Interviewer: The target is MOB-like protein phocein: MDSTLAVQQYIQQNIRADCSNIDKILEPPEGQDEGVWKYEHLRQFCLELNGLAVKLQSECHPDTCTQMTATEQWIFLCAAHKTPKECPAIDYTRHTLDGAACLLNSNKYFPSRVSIKGSSVAKLGSVCRRIYRIFSHAYFHHRQIFDEYENETFLCHRFTKFVMKYNLMSKDNLIVPILEEEVQNSVSGESEA

The starting binder is a nanobody: QVQLVESGGGLVQAGGSLRLSCAASGRTSDIYQMGWFRQAPGKERESVAAIRWISGITHYADSVKGRFTISRDNSKNTVYLQMNSLKPEDTAVYYCAASDAVGGLDSRLYVYWGQGTQVTVSS

Computed backbone of the complex, before any changes:
């Protein structure tokens, strides 16, 4: 599959068919260039993360979510400025998704969407780390929005498997317990109150 | 990428002192916090101390408070761990770590890790 448009359509068709079938969605067709595959998946994650960002706007306000955080003690600095800055979480989210889209459309780092240079692989890891913070912020601070979107899309689950499959993030840095969901659900026995 | 190189480990008698150093190189402008972790044989890795790069705010595990001091030299991209009143329980491989975020002692914050330096405290 040599066209980036054809790869994009292939991924989207598999998602529409069954978004919960993550292994099938992440399985490249035979002969597929791995660089193009990673690129198009990351582009698709950014598109779907815009959907989460829209839902976050209803609750994640600059006045009350003044910092981008995951756990209470962690502060993520926004890189969209001349110097790293403590942006409100919703502004961090918008800046990060806009920056990721800009980078992925850049001929400087991705001059051929048929293959990806080795130096650009480090850029993919950095992008993955920064957009992951959107998932972790939503999970720890906007849990109902996160759970509703995740139950509909399996997006965080698919992203987590994607970055693990391609070594784009260390497992230790994947702080949302999405792959432990089955054990956590059975152990918690959470009552519906 | 960021590379971290620890030095200063060795053998010391209980009650003694040792100073660890960790030099950072590469894309060091992305380092906002550095810390020390340790792992004894057969045990899980545990946090020791952390320092925010710009503000200098420090955090310590309860087991080392009052005995260990973390410090930094921004001009050399280096963090230090001064270890005083050492106990056999302090025997471990000590790892330097760095993050492009700020927080406390949670190891899951840290993205860059050194290879470690052995500290052995004999009784």
């Amino acid at each position: 599959m040599d066209s980036t448009l054809a790869v994009q359509q292939y991924i989207q068709q598999n998602i529409r068919a069954d978004c919960s079938n993550i292994d099938k969605i992440l399985e490249p067709p035979e002969g597929q260039d791995e660089g193009v595959w990673k690129y198009e998946h990351l582009r698709q994650f950014c598109l779907e993360l815009n959907g989460l960002a829209v839902k976050l706007q209803s609750e994640c306000h600059p006045d009350t979510c003044t910092q981008m955080t995951a756990t209470e003690q962690w502060i993520f600095l926004c890189a969209a400025h001349k110097t790293p800055k403590e942006c409100p979480a919703i502004d961090y989210t918008r800046h990060t998704l806009d920056g990721a889209a800009c980078l992925l459309n850049s001929n400087k780092y991705f001059p051929s969407r048929v293959s990806i240079k080795g130096s650009s692989v480090a850029k993919l890891g950095s992008v993955c780390r920064r957009i992951y913070r959107i998932f972790s912020h939503a999970y720890f601070h906007h849990r109902q929005i996160f759970d509703e979107y995740e139950n509909e899309t399996f997006l965080c689950h698919r992203f987590t498997k994607f970055v693990m499959k391609y070594n784009l993030m260390s497992k230790d840095n994947l702080i949302v317990p999405i792959l432990e969901e089955e054990v956590q659900n059975s152990v918690s026995g959470e009552s519906e109150a | 990428q960021v590379q971290l190189v620890e030095s200063g480990g060795g053998l010391v008698q209980a009650g003694g002192s040792l100073r660890l150093s960790c030099a950072a190189s590469g894309r060091t402008s992305d380092i906002y916090q550095m810390g020390w972790f340790r792992q004894a044989p057969g045990k899980e890795r545990e946090s020791v101390a952390a320092i925010r790069w710009i503000s200098g705010i420090t955090h310590y595990a309860d087991s080392v408070k009052g005995r260990f001091t973390i410090s930094r030299d921004n001009s050399k991209n280096t963090v230090y761990l001064q270890m005083n009143s050492l106990k056999p329980e302090d025997t471990a491989v000590y790892y330097c770590a760095a993050s492009d975020a700020v927080g406390g002692l949670d190891s899951r914050l840290y993205v860059y890790w050194g290879q470690g330096t052995q500290v052995t405290v004999s009784s």

Where do they meet?

Designer: Numbering runs sequentially along each chain, not by an antibody scheme. The site combines target loop residues, notably Gln73 to Leu77 and Pro84, with helical ones such as Arg129, Arg133, Asp172 and Asn173. The binder reaches it mainly through CDR3. Nothing here is measured in a lab: the structures are computed, and each effect is judged from the predicted interface.

Interviewer: What does alanine 101 to threonine do in CDR3?

Designer: It is computed to be neutral. Both residues rest against the target's Phe76, and threonine adds hydrogen bonds to the backbone of Ile75 and Leu77. These bring no evident gain, so alanine stays.

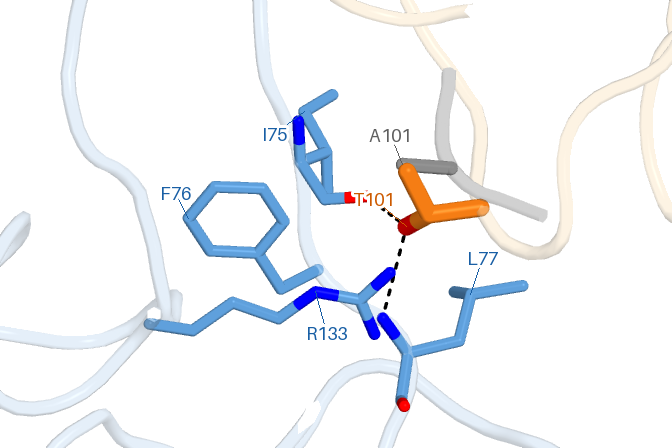
Alanine 101 to threonine near Ile75, Phe76 and Leu77, with the old side chain gray, the new one orange and target residues blue. Each close-up shows one of several predicted models, with close polar atoms joined by dashes; the text follows the consensus of the predictions, so the two can differ.

Interviewer: And glycine 104 to threonine?

Designer: The computed effect is again neutral, and the parent sequence stands. Glycine grazes the target's Gln73, while threonine grazes Trp74 too. There seems to be room for a side chain, but little for this one to grip.

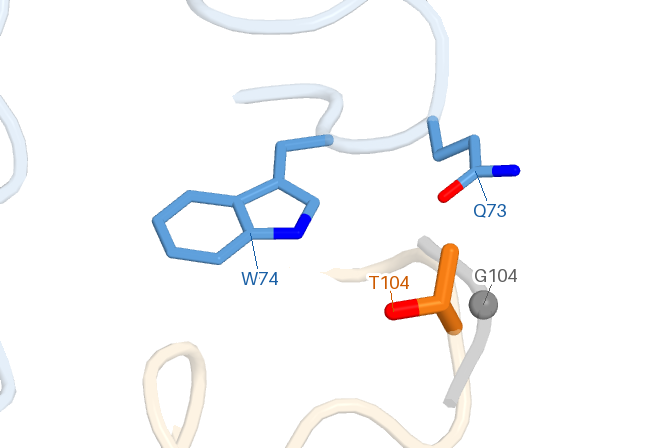
Glycine 104 to threonine beside the target's Gln73 and Trp74.

Interviewer: What about its neighbor, glycine 103 to isoleucine?

Designer: That is computed to be strongly unfavorable. Glycine only brushes the target's Gln73, yet with isoleucine the binder cannot be placed reliably. The loop may need glycine's small size or its unusual backbone freedom.

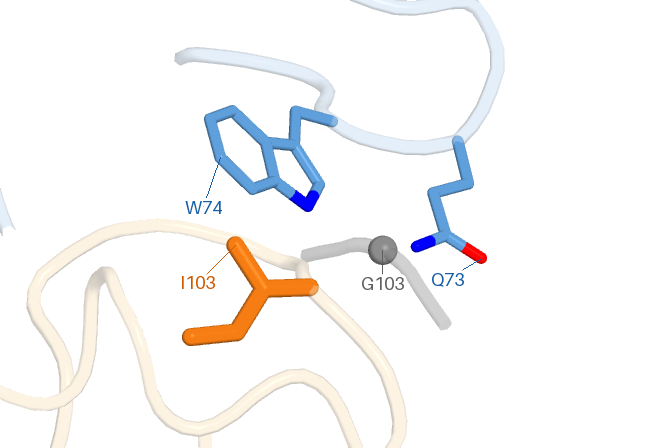
Glycine 103 to isoleucine beside the target's Gln73 and Trp74.

Interviewer: How does valine 102 to serine fare?

Designer: It is computed to be unfavorable, so valine remains. Both residues lie against the target's Ile75 and share a backbone hydrogen bond with it, and the binder's Asp106 even gains a hydrogen bond to Trp74. The contacts don't explain the loss, though a small polar side chain may cover this nonpolar spot less well.

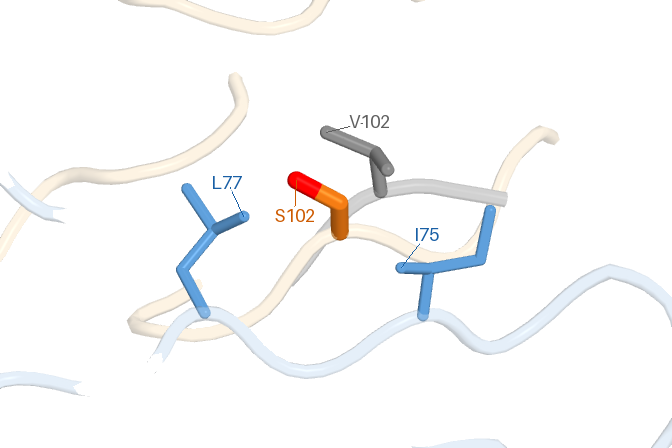
Valine 102 to serine near the target's Ile75 and Leu77.

Interviewer: Suppose we combine tyrosine 32 to phenylalanine, glycine 104 to glutamate and arginine 108 to serine?

Designer: Together they are computed to be strongly unfavorable, with no dependable model of the complex. In the parent sequence, Tyr32 of CDR1 lies on the target's Leu77 and Pro84. Arg108 lies against Trp74, Asp172 and Ile175, with a backbone hydrogen bond to Asn173. Serine could hardly match that reach, but no single substitution can be blamed.

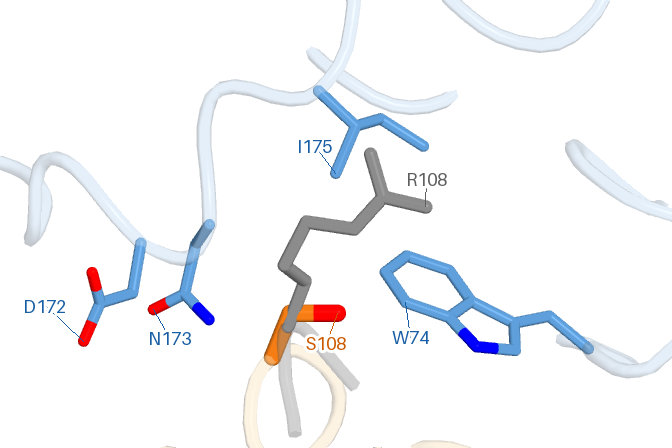
Arginine 108 to serine among the target's Trp74, Asp172, Asn173 and Ile175.

Interviewer: And valine 102 to isoleucine, glycine 104 to proline and arginine 108 to proline?

Designer: This variant is computed to be unfavorable. Ile102 keeps the backbone bond to the target's Ile75 but leans on Leu77, and Pro104 settles against Gln73 and Trp74. Pro108, however, only skims Asp172 and Asn173, losing arginine's hydrogen bond. The binder's Asp106 also leaves Trp74. Those losses may outweigh the new packing, including some by the binder's Ala101 and Leu109.

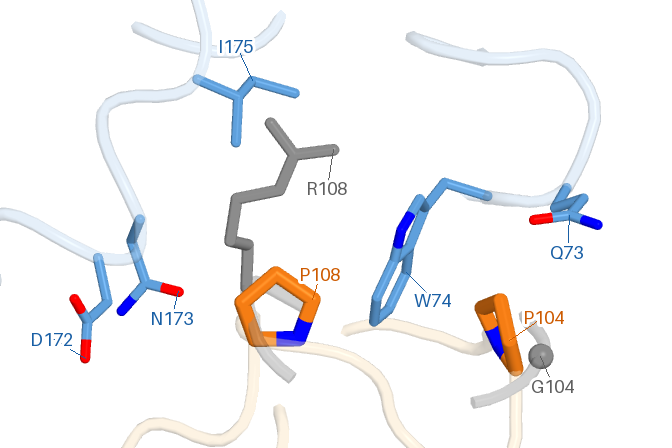
Arginine 108 to proline and glycine 104 to proline near the target's Gln73, Trp74, Asp172 and Asn173.

Interviewer: What happens with tyrosine 32 to aspartate?

Designer: It is computed to be favorable, and this variant becomes the parent sequence. Aspartate keeps contact with the target's Leu77 but gives up Pro84. Elsewhere, the binder's Asp100, already salt-bridged to Arg129 and Arg133, gains packing on the first and a backbone hydrogen bond to the second. The binder's Asp106 gains a hydrogen bond to Trp74. The benefit may therefore be indirect, from CDR3 seating differently.

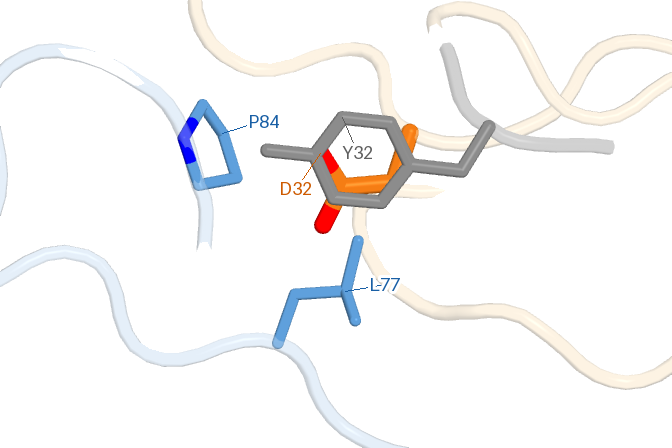
Tyrosine 32 to aspartate beside the target's Leu77 and Pro84.

Interviewer: And leucine 109 to isoleucine in CDR3?

Designer: This is computed to be favorable and is carried forward. Both isomers sit against the target's Trp74, so the contacts leave the gain unexplained. Branching nearer the backbone might suit the ring or steady the loop.

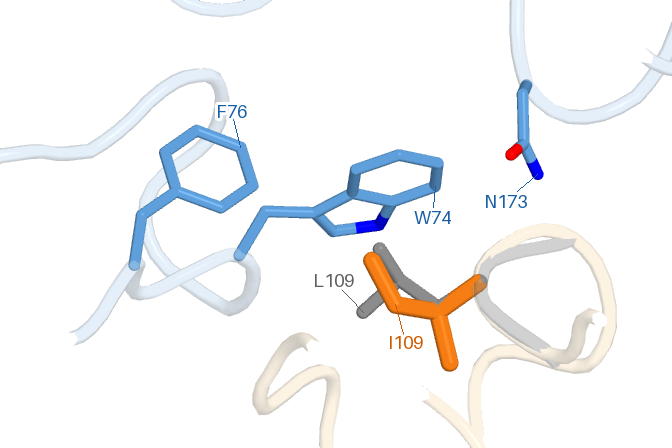
Leucine 109 to isoleucine near the target's Trp74, Phe76 and Asn173.

Interviewer: How about aspartate 32 to tyrosine, valine 102 to threonine and aspartate 106 to glutamate?

Designer: The set is computed to be strongly unfavorable. Tyr32 regains the target's Pro84. Thr102 keeps the backbone bond to Ile75 but trades packing for another hydrogen bond. Glu106 loses both the packing and the hydrogen bond that aspartate makes with Trp74. Weaker contact with these two bulky target residues is a plausible cause, though the effects cannot be separated.

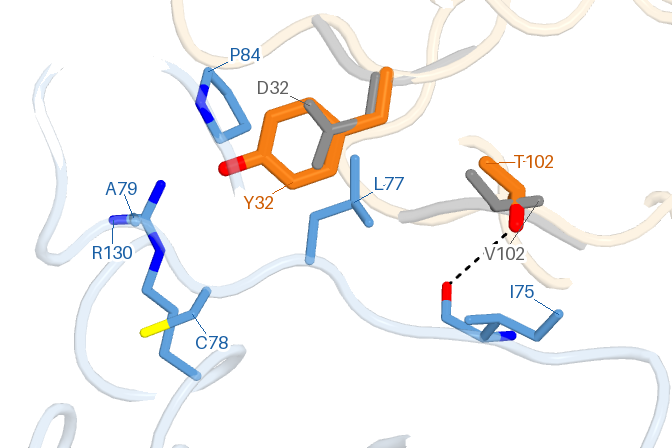
Valine 102 to threonine and aspartate 32 to tyrosine near the target's Ile75, Leu77 and Pro84.

Interviewer: What of arginine 27 to aspartate, valine 102 to tryptophan and arginine 108 to leucine?

Designer: That combination is computed to be strongly unfavorable, and its placement is uncertain. Arg27 in CDR1 sits near the target's Lys123, so reversing its charge should in principle relieve repulsion. But tryptophan may crowd Ile75, and leucine lacks arginine's positive charge beside Asp172. Any benefit at position 27 is hidden.

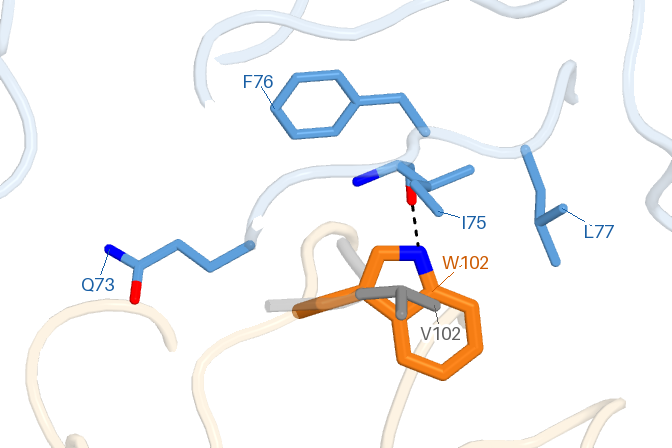
Valine 102 to tryptophan near the target's Ile75, Phe76 and Leu77.

Interviewer: And arginine 108 to serine, isoleucine 109 to leucine and valine 111 to glutamate?

Designer: These are computed to be strongly unfavorable, with no trustworthy arrangement to inspect. Two of the original residues contact the target's Trp74, and Val111 rests on Arg129. Glutamate might pair with that arginine, but nothing shows it does. The variant also undoes the helpful isoleucine.

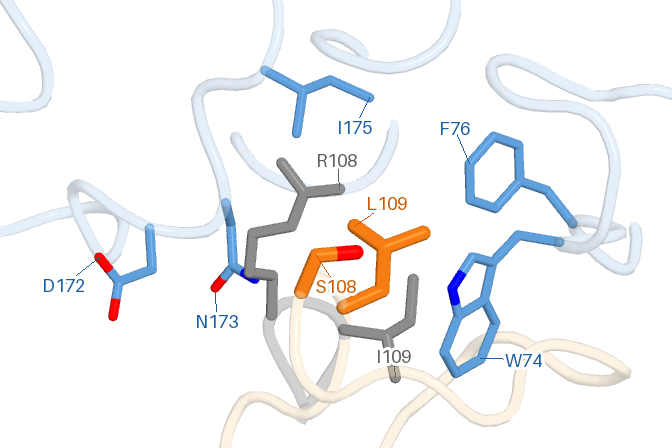
Arginine 108 to serine and isoleucine 109 to leucine near the target's Trp74, Asp172 and Asn173.

Interviewer: What comes of serine 55 to aspartate, serine 99 to alanine and valine 102 to tyrosine?

Designer: They are computed to be favorable, and all three enter the parent sequence. Positions 55, in CDR2, and 99, in CDR3, make no lasting target contact before or after. Tyr102 keeps the backbone bond and packing with the target's Ile75 and also reaches Leu77. Broader nonpolar coverage could explain the gain, but the other two may help shape the loops.

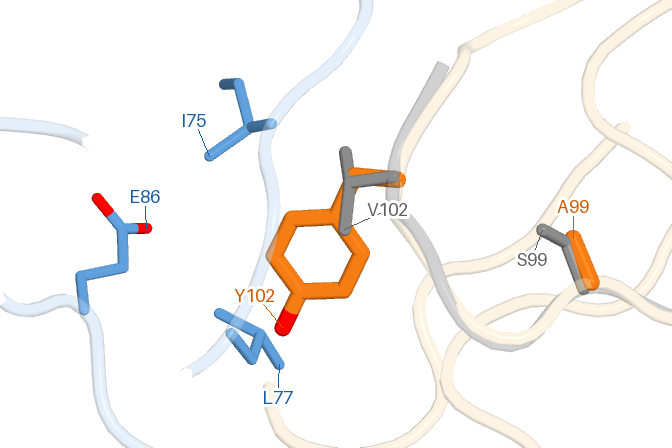
Valine 102 to tyrosine and serine 99 to alanine near the target's Ile75, Leu77 and Glu86.

Interviewer: Then glycine 103 to histidine, arginine 108 to glutamine and tyrosine 112 to tryptophan?

Designer: The result is computed to be strongly unfavorable, leaving the binding geometry unresolved. The variant replaces the glycine beside the target's Gln73 and Trp74, removes the positive charge near Asp172, and alters a tyrosine that hydrogen-bonds to Arg129. Any of these could contribute.

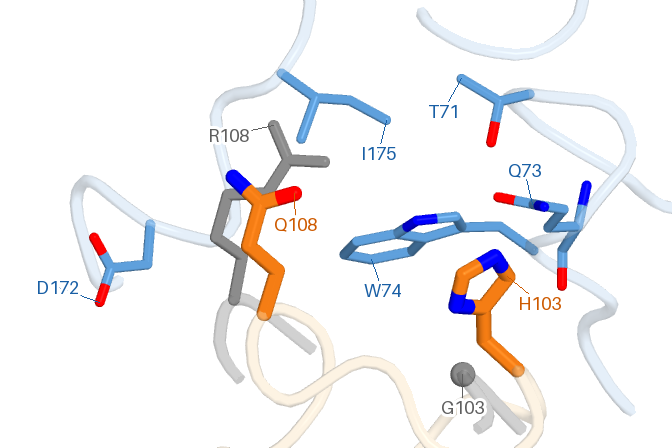
Arginine 108 to glutamine and glycine 103 to histidine near the target's Gln73, Trp74 and Asp172.

Interviewer: And isoleucine 54 to tyrosine, tyrosine 102 to aspartate and glycine 103 to tyrosine?

Designer: This too is computed to be strongly unfavorable, with no convincing placement. Ile54 in CDR2 normally touches the target's Pro84. Aspartate would bring charge against Ile75 and Leu77, and position 103 again gains bulk, but their shares are unknown.

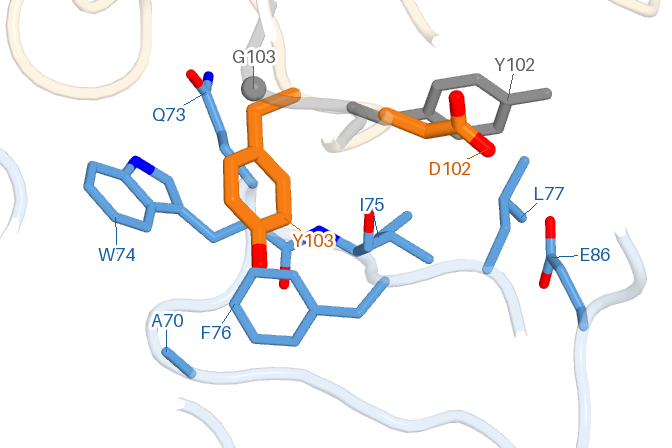
Tyrosine 102 to aspartate and glycine 103 to tyrosine, overlaid on the parent pose near the target's Gln73, Trp74, Ile75 and Leu77.

Interviewer: What does aspartate 32 to tyrosine do alone?

Designer: It is computed to be neutral, so aspartate stays. Tyrosine adds the target's Pro84 to its Leu77 contact, while the binder's Asp100 loses its packing on Arg129. Aspartate's earlier advantage apparently depends on the surrounding sequence.

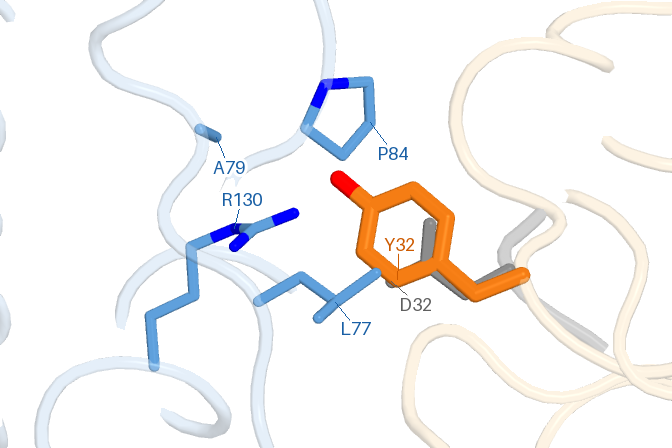
Aspartate 32 to tyrosine near the target's Leu77 and Pro84.

Interviewer: Which design comes out best overall?

Designer: The one carrying Asp32, Asp55, Ala99, Tyr102 and Ile109. It is computed to be far more favorable than the start, with a confidently predicted interface.

Its sequence is: QVQLVESGGGLVQAGGSLRLSCAASGRTSDIDQMGWFRQAPGKERESVAAIRWIDGITHYADSVKGRFTISRDNSKNTVYLQMNSLKPEDTAVYYCAAADAYGGLDSRIYVYWGQGTQVTVSS

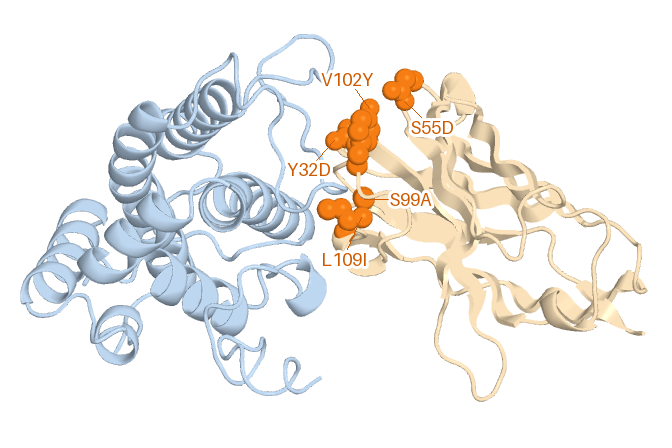
The final complex, with the target pale blue, the binder pale orange and side chains that differ from the start as orange spheres.

Interviewer: So what does this target want from a binder?

Designer: The predictions favor a CDR3 that covers the target's loop from Trp74 to Leu77. Binder position 102 bonds to the Ile75 backbone and seems to suit a side chain with nonpolar surface, tyrosine in the best design. Ala101 meets Phe76, while Asp106, Arg108 and Ile109 surround Trp74, with the long, positive Arg108 also reaching Asp172 and Asn173. The binder's acidic Asp100 pairs with the target's Arg129 and Arg133, supported at Arg129 by Val111 and Tyr112. Position 32 accepts aspartate or tyrosine in the final setting.

The predictions argue against bulk at binder position 103 and small polar residues at 102. Replacing Arg108 or lengthening Asp106 also looks risky, though that evidence comes only from combined substitutions.